Scientist: The binder covers a patch of strands on a BrnT family toxin, along with a neighbouring helix and loops bearing arginine and lysine.

The target sequence is: MQFEWDPSKALINMEKHGIDFEDAIYVFAAPTLEFPDTRKDYGETRIIALGILDGRVLVVVYTDRADVRRIISARKANDHEQRTYHAALARRSPPDC

The starting 70-residue minibinder is: MSDEELKKMYDESPVAFMNYLMDVAEKGAREEVKKTGDLAALSIAGLYKMPRAQRALNVLLEMMGGNYDQ

Here is the predicted structure of the unmutated complex.
Amino acid sequence: MQFEWDPSKALINMEKHGIDFEDAIYVFAAPTLEFPDTRKDYGETRIIALGILDGRVLVVVYTDRADVRRIISARKANDHEQRTYHAALARRSPPDC
Amino acid sequence: MSDEELKKMYDESPVAFMNYLMDVAEKGAREEVKKTGDLAALSIAGLYKMPRAQRALNVLLEMMGGNYDQ
Repeated sequence: MQFEWDPSKALINMEKHGIDFEDAIYVFAAPTLEFPDTRKDYGETRIIALGILDGRVLVVVYTDRADVRRIISARKANDHEQRTYHAALARRSPPDC
Repeated sequence: MSDEELKKMYDESPVAFMNYLMDVAEKGAREEVKKTGDLAALSIAGLYKMPRAQRALNVLLEMMGGNYDQ
């Protein structure tokens, strides 16, 4: 998987959210909870990914173009988003009894 | 299931909500693959096209309250 982004958007994202896209892409090395953003028509499919990095749940928005994943934004998850991420993981790994 | 029932489920048990959401999404997508042979139904976008899954996803996005256009 190759990643790309607009350098100007990455700079704005760092100033706004304190998250470096170079770091944020590593959420995809661990389990993610992903949904399409159906609330707006962007002219492309945008995916909302909830993932974890260094013990923190992040929200990474991306779109795939052929075999390249384009990062649009990355930020810390709010309380509800964190709860949703952990709830999804709990259902995926039930106890063996 | 109504939007208000789904919101109550999320508030009371996010695990129960996620179980419901994933169950309706996976069942609908698997049925679509069986009928059409189109594996795109298993994609992230395809999983949530079936009416029950789409309704539950819209409630989830509302309850999370996030901004995803930045």

How do they fit together?

Colleague: The binder's first two helices meet the target helix running from His80 to Arg92. Its third helix lies over target Phe35 and Pro36, and its tail reaches across the strands. All structures and binding effects here come from computation, not measurement. Each trial mutates the baseline, the best binder so far, and only improvements carry forward.

Scientist: How do you rate the first trial, Leu57 to Asn, Gly66 to Tyr and Asp69 to Leu?

Colleague: Very harmful to predicted binding. Originally, Leu57 rests on target Phe35 and Pro36, the Gly66 backbone hydrogen-bonds to target Arg39, and Asp69 forms a salt bridge with target Lys40. The variant cannot be placed reliably, so its contacts are unknown and no single mutation takes the blame.

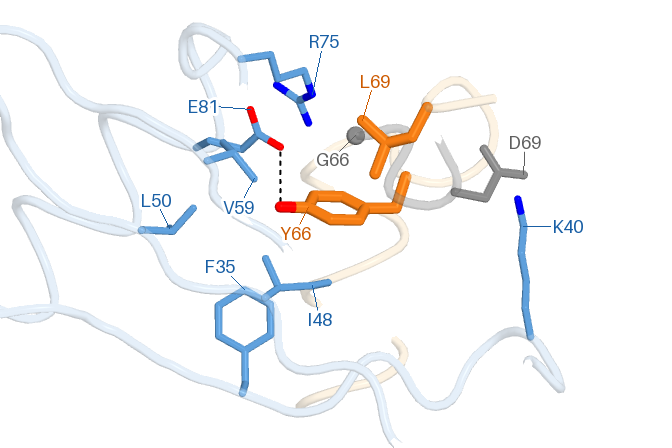
Gly66 to Tyr and Asp69 to Leu near target Lys40, Ile48 and Arg75, with old side chains gray, new ones orange and target residues blue. The close-ups each come from a single predicted structure, whose polar contacts are dashed; a bond that most other predictions lack is treated as absent in the text.

Scientist: What does Met22 to Phe do to affinity?

Colleague: It raises predicted affinity and joins the baseline. Methionine, in the second helix, touches only target Arg91, while phenylalanine also reaches Leu33 and Ala88. The broader ring probably buries more of this nonpolar patch.

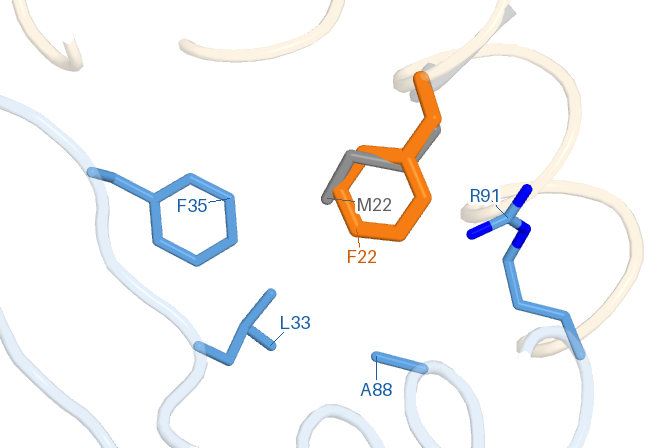
Met22 to Phe beside target Leu33, Ala88 and Arg91.

Scientist: Does Asn67 to Asp tighten or loosen the complex?

Colleague: Neither, in the model. This tail position gains a hydrogen bond to target Arg75, but through its backbone, so the new charge may add little.

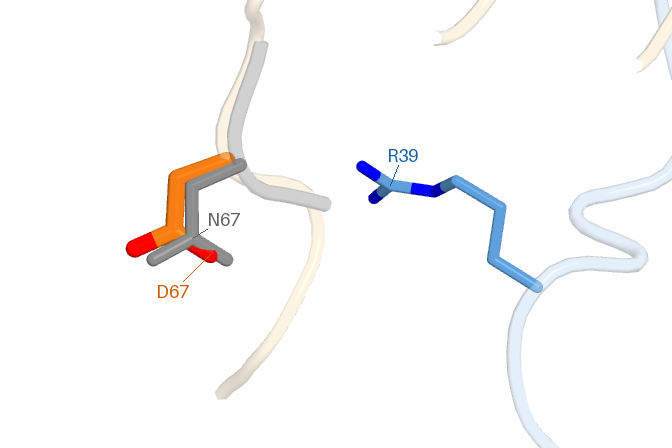
Asn67 to Asp near target Arg39.

Scientist: Do Leu21 to Ile, Phe22 to Met and Tyr68 to Met make it bind better?

Colleague: No, predicted binding is worse. Position 21 has little contact to lose, but position 22 gives up target Leu33 and Ala88. Tyr68 lies against target Ile48, Val59 and Val61 and hydrogen-bonds to Glu81, whereas Met68 touches only target Asn78. Either loss could matter.

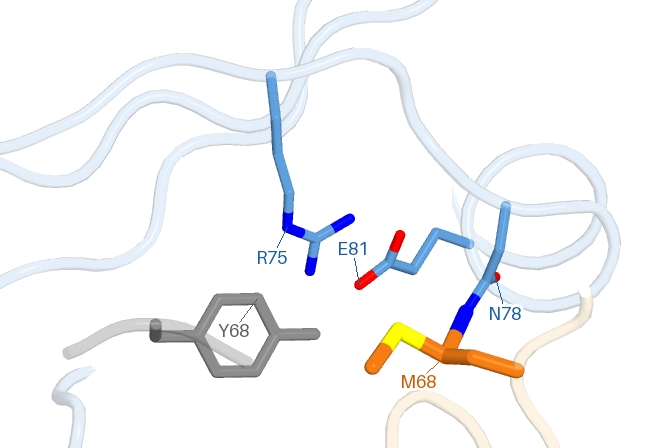
Tyr68 to Met near target Asn78 and Glu81, with the old binder overlaid on the new pose.

Scientist: Is combining Pro14 to Asp, Asn19 to Tyr and Asp69 to Gly favourable?

Colleague: No, it is predicted to be unfavourable. In the second helix, position 14 shifts from target Arg83 to Ala87, and Tyr19 touches target Arg91 without asparagine's hydrogen bond. Gly69 cannot form the salt bridge to target Lys40. The lost polar contacts may share the blame.

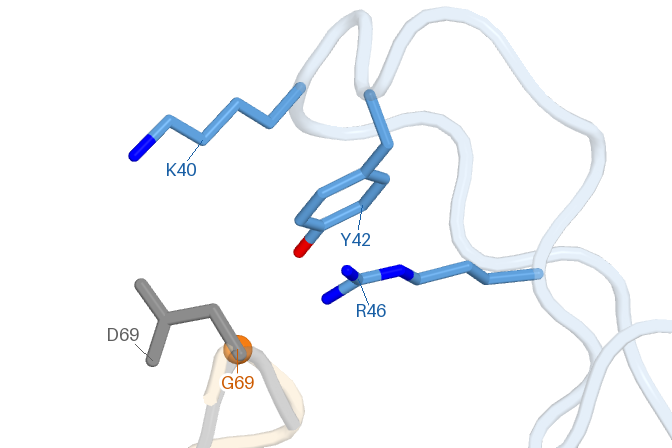
Asp69 to Gly near target Lys40, Tyr42 and Arg46.

Scientist: How do you rate Pro14 to Trp?

Colleague: Very harmful, by the prediction. Proline touches target Arg83, and tryptophan adds His80 and Thr84. However, binder Tyr10 loses its hydrogen bond to the target His80 backbone, and binder Met18 leaves target Leu33 and Ala87. The bulky ring seems to displace its neighbours.

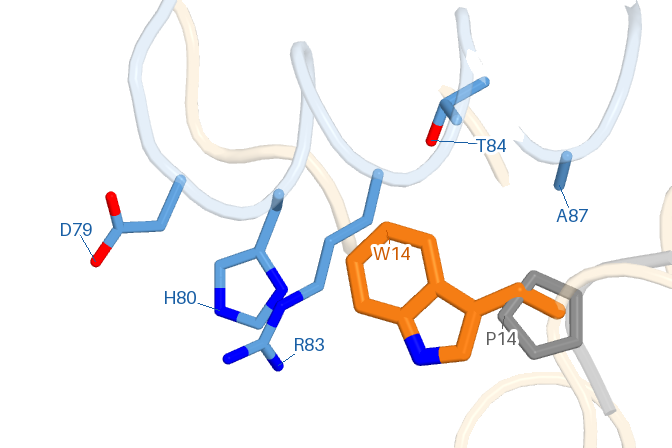
Pro14 to Trp beside target His80, Arg83 and Thr84.

Scientist: What do Tyr10 to Leu and Tyr48 to Phe do to affinity?

Colleague: They reduce it in the model. Either ring at loop position 48 covers target Phe35 and Pro36. Leu10, in the first helix, cannot make tyrosine's hydrogen bonds to target Thr84 and the His80 backbone, making it the likelier cause.

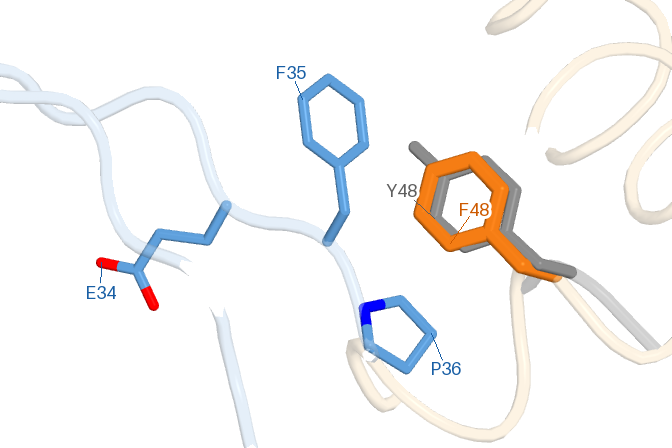
Tyr48 to Phe beside target Glu34, Phe35 and Pro36.

Scientist: Does Leu61 to Tyr tighten or loosen the complex?

Colleague: Modelled binding stays about level. From the third helix, tyrosine keeps leucine's contact with target Arg39, reaches Ile48 and hydrogen-bonds to the Pro36 backbone. Losses elsewhere may offset this, as binder Met18 and Asp69 no longer rest on target Phe35 and Tyr42, respectively.

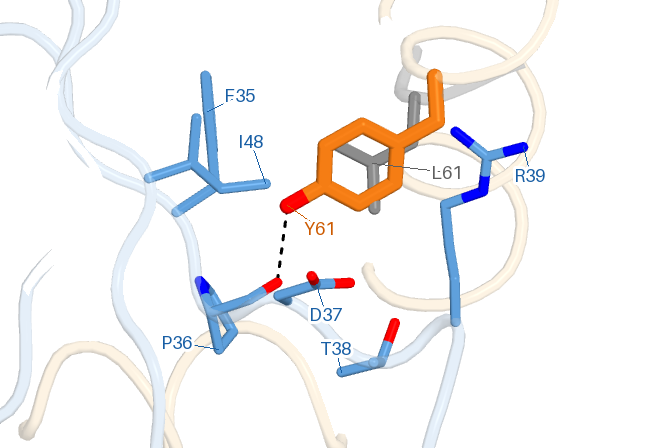
Leu61 to Tyr beside target Pro36, Arg39 and Ile48.

Scientist: Do Tyr10 to Glu and Tyr68 to His improve binding?

Colleague: No, predicted binding is far worse. Tyr10 normally hydrogen-bonds to the target helix, while Tyr68 covers target Ile48, Val59 and Val61 and bonds to Glu81. The variant has no trustworthy pose from which to read new contacts, but these shorter, more polar side chains plausibly weaken two anchors at once.

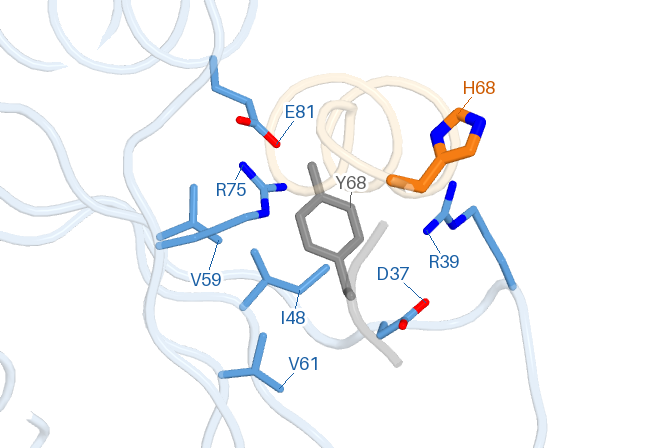
Tyr68 to His near target Ile48, Val59, Val61 and Glu81, with the variant overlaid on the earlier design's pose.

Scientist: Is pairing Asn67 to Ser with Gln70 to Met favourable?

Colleague: It is predicted to be neutral. Ser67 gains a backbone hydrogen bond to target Arg75. Position 70 trades a hydrogen bond with target Lys16 for packing against Ile12, Asn13 and Ser73, apparently an even exchange overall.

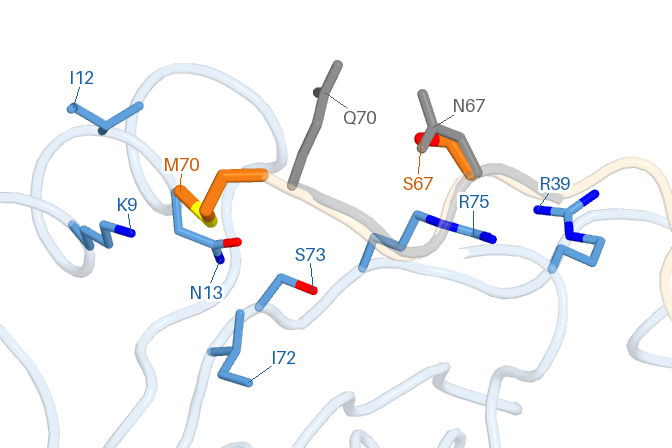
Gln70 to Met and Asn67 to Ser near target Ile12, Asn13, Ser73 and Arg75.

Scientist: How do you rate Leu57 to Ile with Gln70 to Phe?

Colleague: Harmful, according to the model. Phe70 gives up target Lys16 but spreads over His17, Val59, Val61 and Ser73 through Arg75. Meanwhile, Ile57 keeps target Phe35 but loses Pro36, and binder Pro14, Met18 and Tyr68 each lose some packing. The new ring may compete with Tyr68 for target Val61, or isoleucine may fit the helix less well.

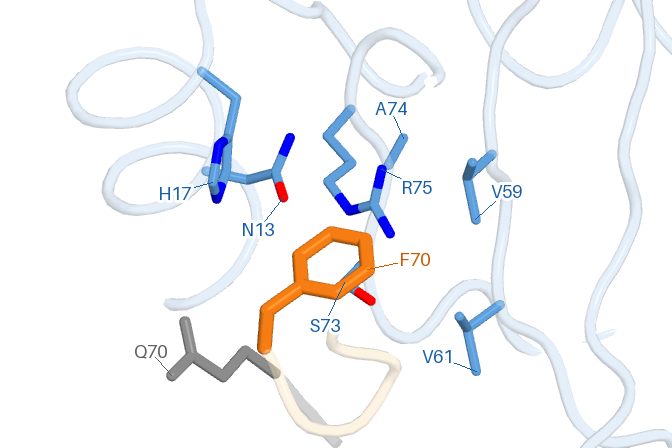
Gln70 to Phe beside target His17, Val59, Val61 and Ser73.

Scientist: What does Gln54 to Lys do to affinity?

Colleague: It leaves predicted affinity about the same. Neither side chain at this third-helix position keeps hold of the target, which probably explains the indifference.

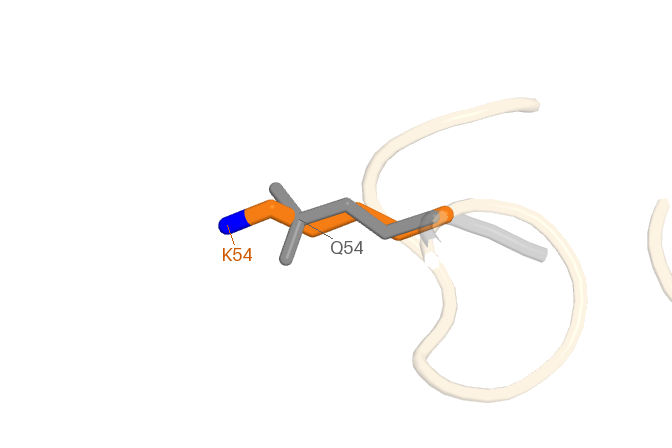
Gln54 to Lys, with no target residue close enough to draw.

Scientist: Do Leu61 to Phe and Asn67 to Asp tighten or loosen the complex?

Colleague: Neither; the modelled complex is about as tight. Phe61 keeps target Arg39 and adds Phe35 and Ile48, and the Asp67 backbone again bonds to target Arg75. But binder Pro14 slips off target Arg83 and binder Asp69 off target Tyr42, perhaps cancelling the gains.

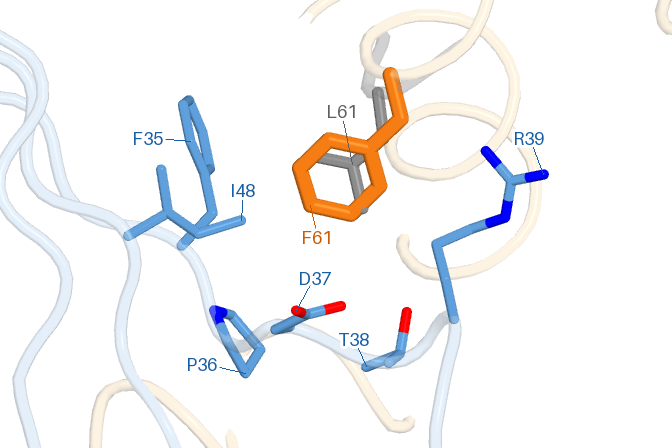
Leu61 to Phe beside target Phe35, Arg39 and Ile48.

Scientist: Do Met64 to Phe, Gly66 to Glu and Gln70 to Asp make it bind better?

Colleague: No, predicted binding stays about the same. Phe64, late in the third helix, keeps methionine's contacts with target Asn78, Glu81 and Thr84 and adds Leu50 and His80. Glu66 engages target Arg39 and Arg75, which glycine only grazes in the baseline. Asp70 turns the hydrogen bond with target Lys16 into a salt bridge and also bonds to His17. The contacts don't explain why this brings no benefit.

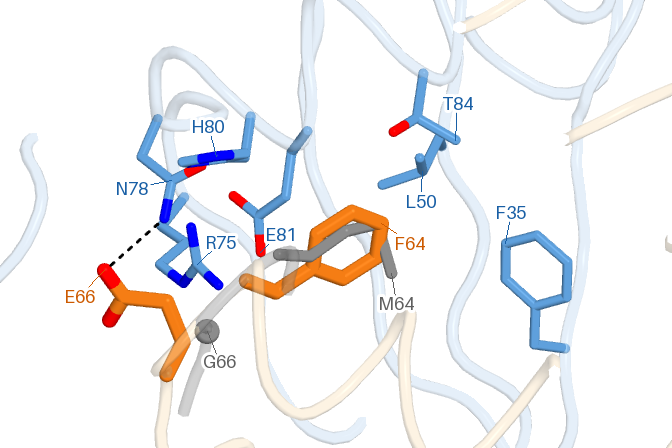
Met64 to Phe and Gly66 to Glu near target Leu50, Arg75, His80 and Glu81.

Scientist: Is combining Asn19 to Ser, Tyr68 to Ile and Asp69 to Leu favourable?

Colleague: No, the prediction is unfavourable. The shorter Ser19 hardly reaches target Arg91. Ile68 still touches target Ile48 but loses Val59, Val61 and the hydrogen bond to Glu81. Leu69 rests on target Arg39 instead of pairing with Lys40. Each mutation removes a polar contact, so all three may contribute.

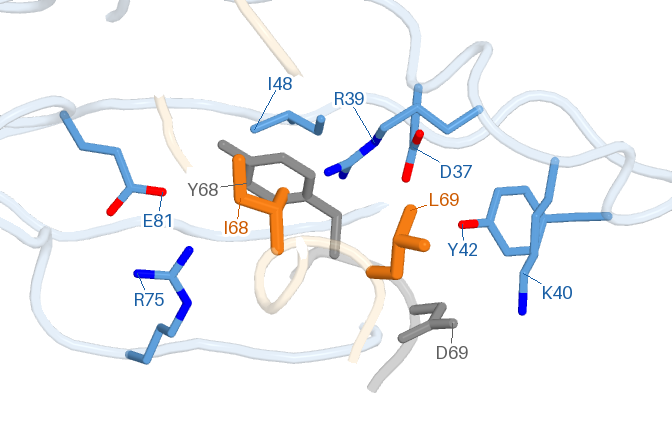
Tyr68 to Ile and Asp69 to Leu near target Arg39, Lys40, Ile48 and Glu81.

Scientist: How do you rate Pro14 to Thr, Leu61 to Tyr and Asn67 to Asp?

Colleague: Beneficial in the model, and all three join the baseline. Where proline only leans on target Arg83, threonine also hydrogen-bonds to it and touches Ala87. Tyr61 again bonds to the target Pro36 backbone, and the Asp67 backbone to target Arg75. Those two mutations are each neutral alone, which suggests that either Thr14 or the combination makes the difference.

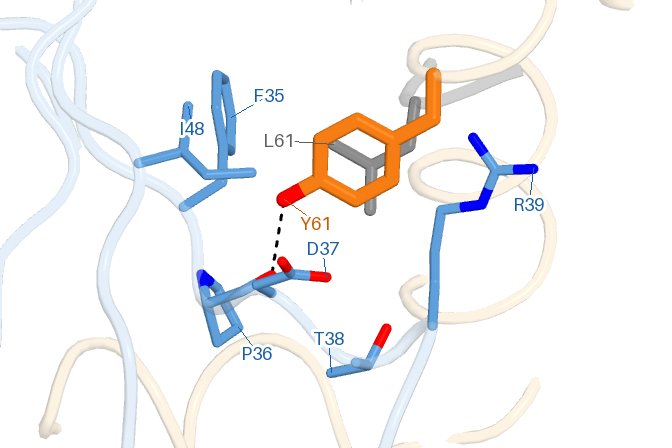
Leu61 to Tyr beside target Pro36, Arg39 and Ile48.

Scientist: What do Asp23 to Ala and Gln70 to Asn do to affinity?

Colleague: They sharply reduce predicted affinity, and no dependable pose emerges. Asp23, in the second helix, has no lasting target contact, and Gln70 only brushes target Asn13, Lys16, His17 and Ser73 in this baseline. Those contacts leave the drop unexplained.

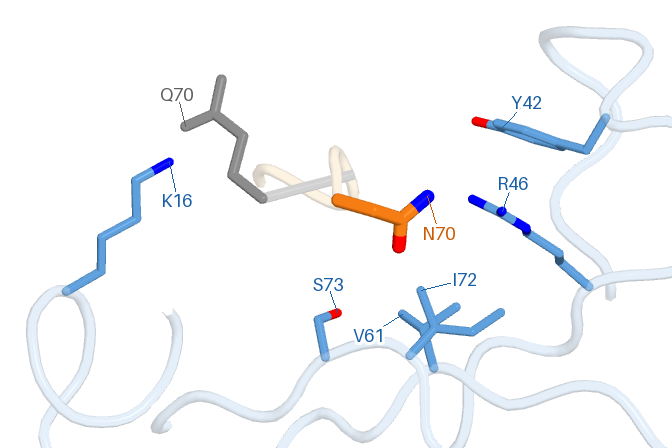
Gln70 to Asn near target Lys16, Ile72 and Ser73.

Scientist: Do Met50 to Ser and Gln54 to Lys tighten or loosen the complex?

Colleague: They tighten the modelled complex, and both join the baseline. Neither loop position 50 nor position 54 holds the target, before or after. Elsewhere, binder Tyr10 gains packing against target Arg83, and binder Tyr68 against target Glu81, so the effect may be indirect. Lys54 alone is neutral on an earlier baseline, but Ser50 is never tried separately.

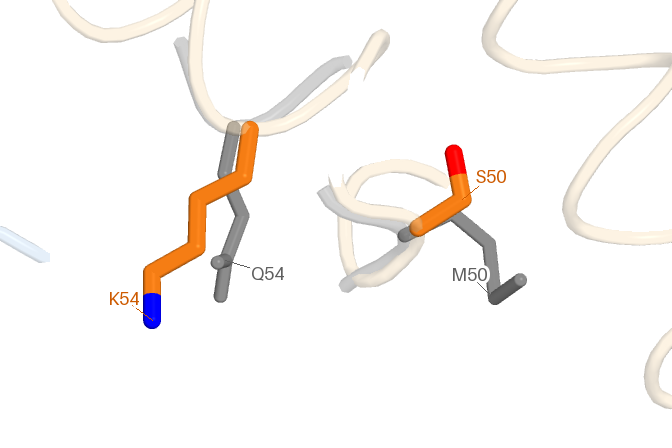
Met50 to Ser and Gln54 to Lys, with no target residue close enough to draw.

Scientist: Do Leu21 to Arg and Gln70 to Arg make it bind better?

Colleague: No, predicted binding is far worse. In this baseline, Leu21 rests on target Phe35 and Gln70 on target Ser73. The variant's placement is too uncertain to give contacts. Arg21 may force a charge into a nonpolar patch, and Arg70 may be repelled by target Lys9 and Lys16.

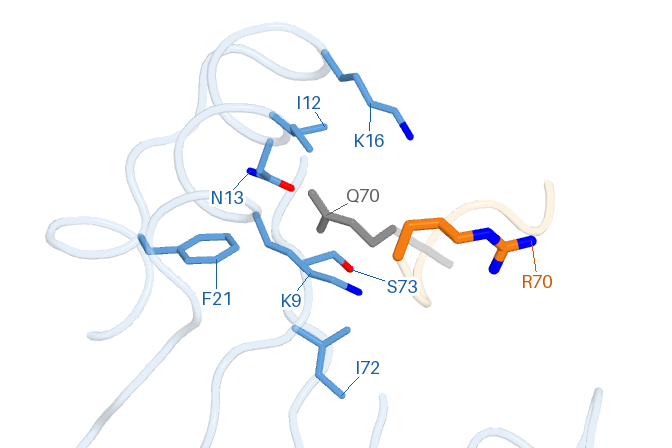
Gln70 to Arg near target Lys9, Lys16 and Ser73.

Scientist: Which design comes out best overall?

Colleague: The one carrying Pro14 to Thr, Met22 to Phe, Met50 to Ser, Gln54 to Lys, Leu61 to Tyr and Asn67 to Asp. It is predicted to bind far better than the start, with a confidently modelled interface.

Its sequence is: MSDEELKKMYDESTVAFMNYLFDVAEKGAREEVKKTGDLAALSIAGLYKSPRAKRALNVLYEMMGGDYDQ

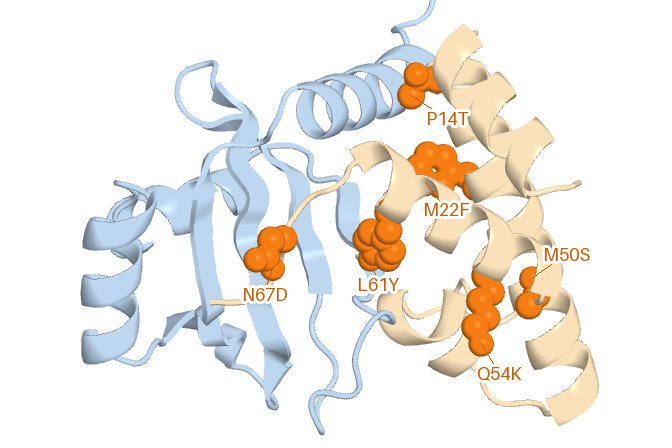
The whole final complex, with the target pale blue, the binder pale orange and side chains that differ from the start as orange spheres.

Scientist: So what does this target want from a binder?

Colleague: The predictions favour a nonpolar centre with polar anchors around it. Binder Met18, Leu21, Phe22, Ile44, Tyr48, Leu57 and Leu60 cover the patch around target Leu33, Phe35 and Pro36, with phenylalanine preferred over methionine at 22. Tyrosine suits position 10, where it hydrogen-bonds to target His80 and Thr84, and position 68, where it covers the strands and bonds to target Glu81. An acid at 69 pairs with target Lys40. Every trial replacing one of those three anchors fares worse, though always alongside other mutations.

Beside target Arg83, the predictions favour a compact threonine at 14, in company with Tyr61 and Asp67. They argue against great bulk at 14 and, less directly, against polar or charged side chains at 21 and 57. Extra contacts at the tail's tip bring no predicted gain in these trials, so a new contact seems worth having only if the established ones stay in place.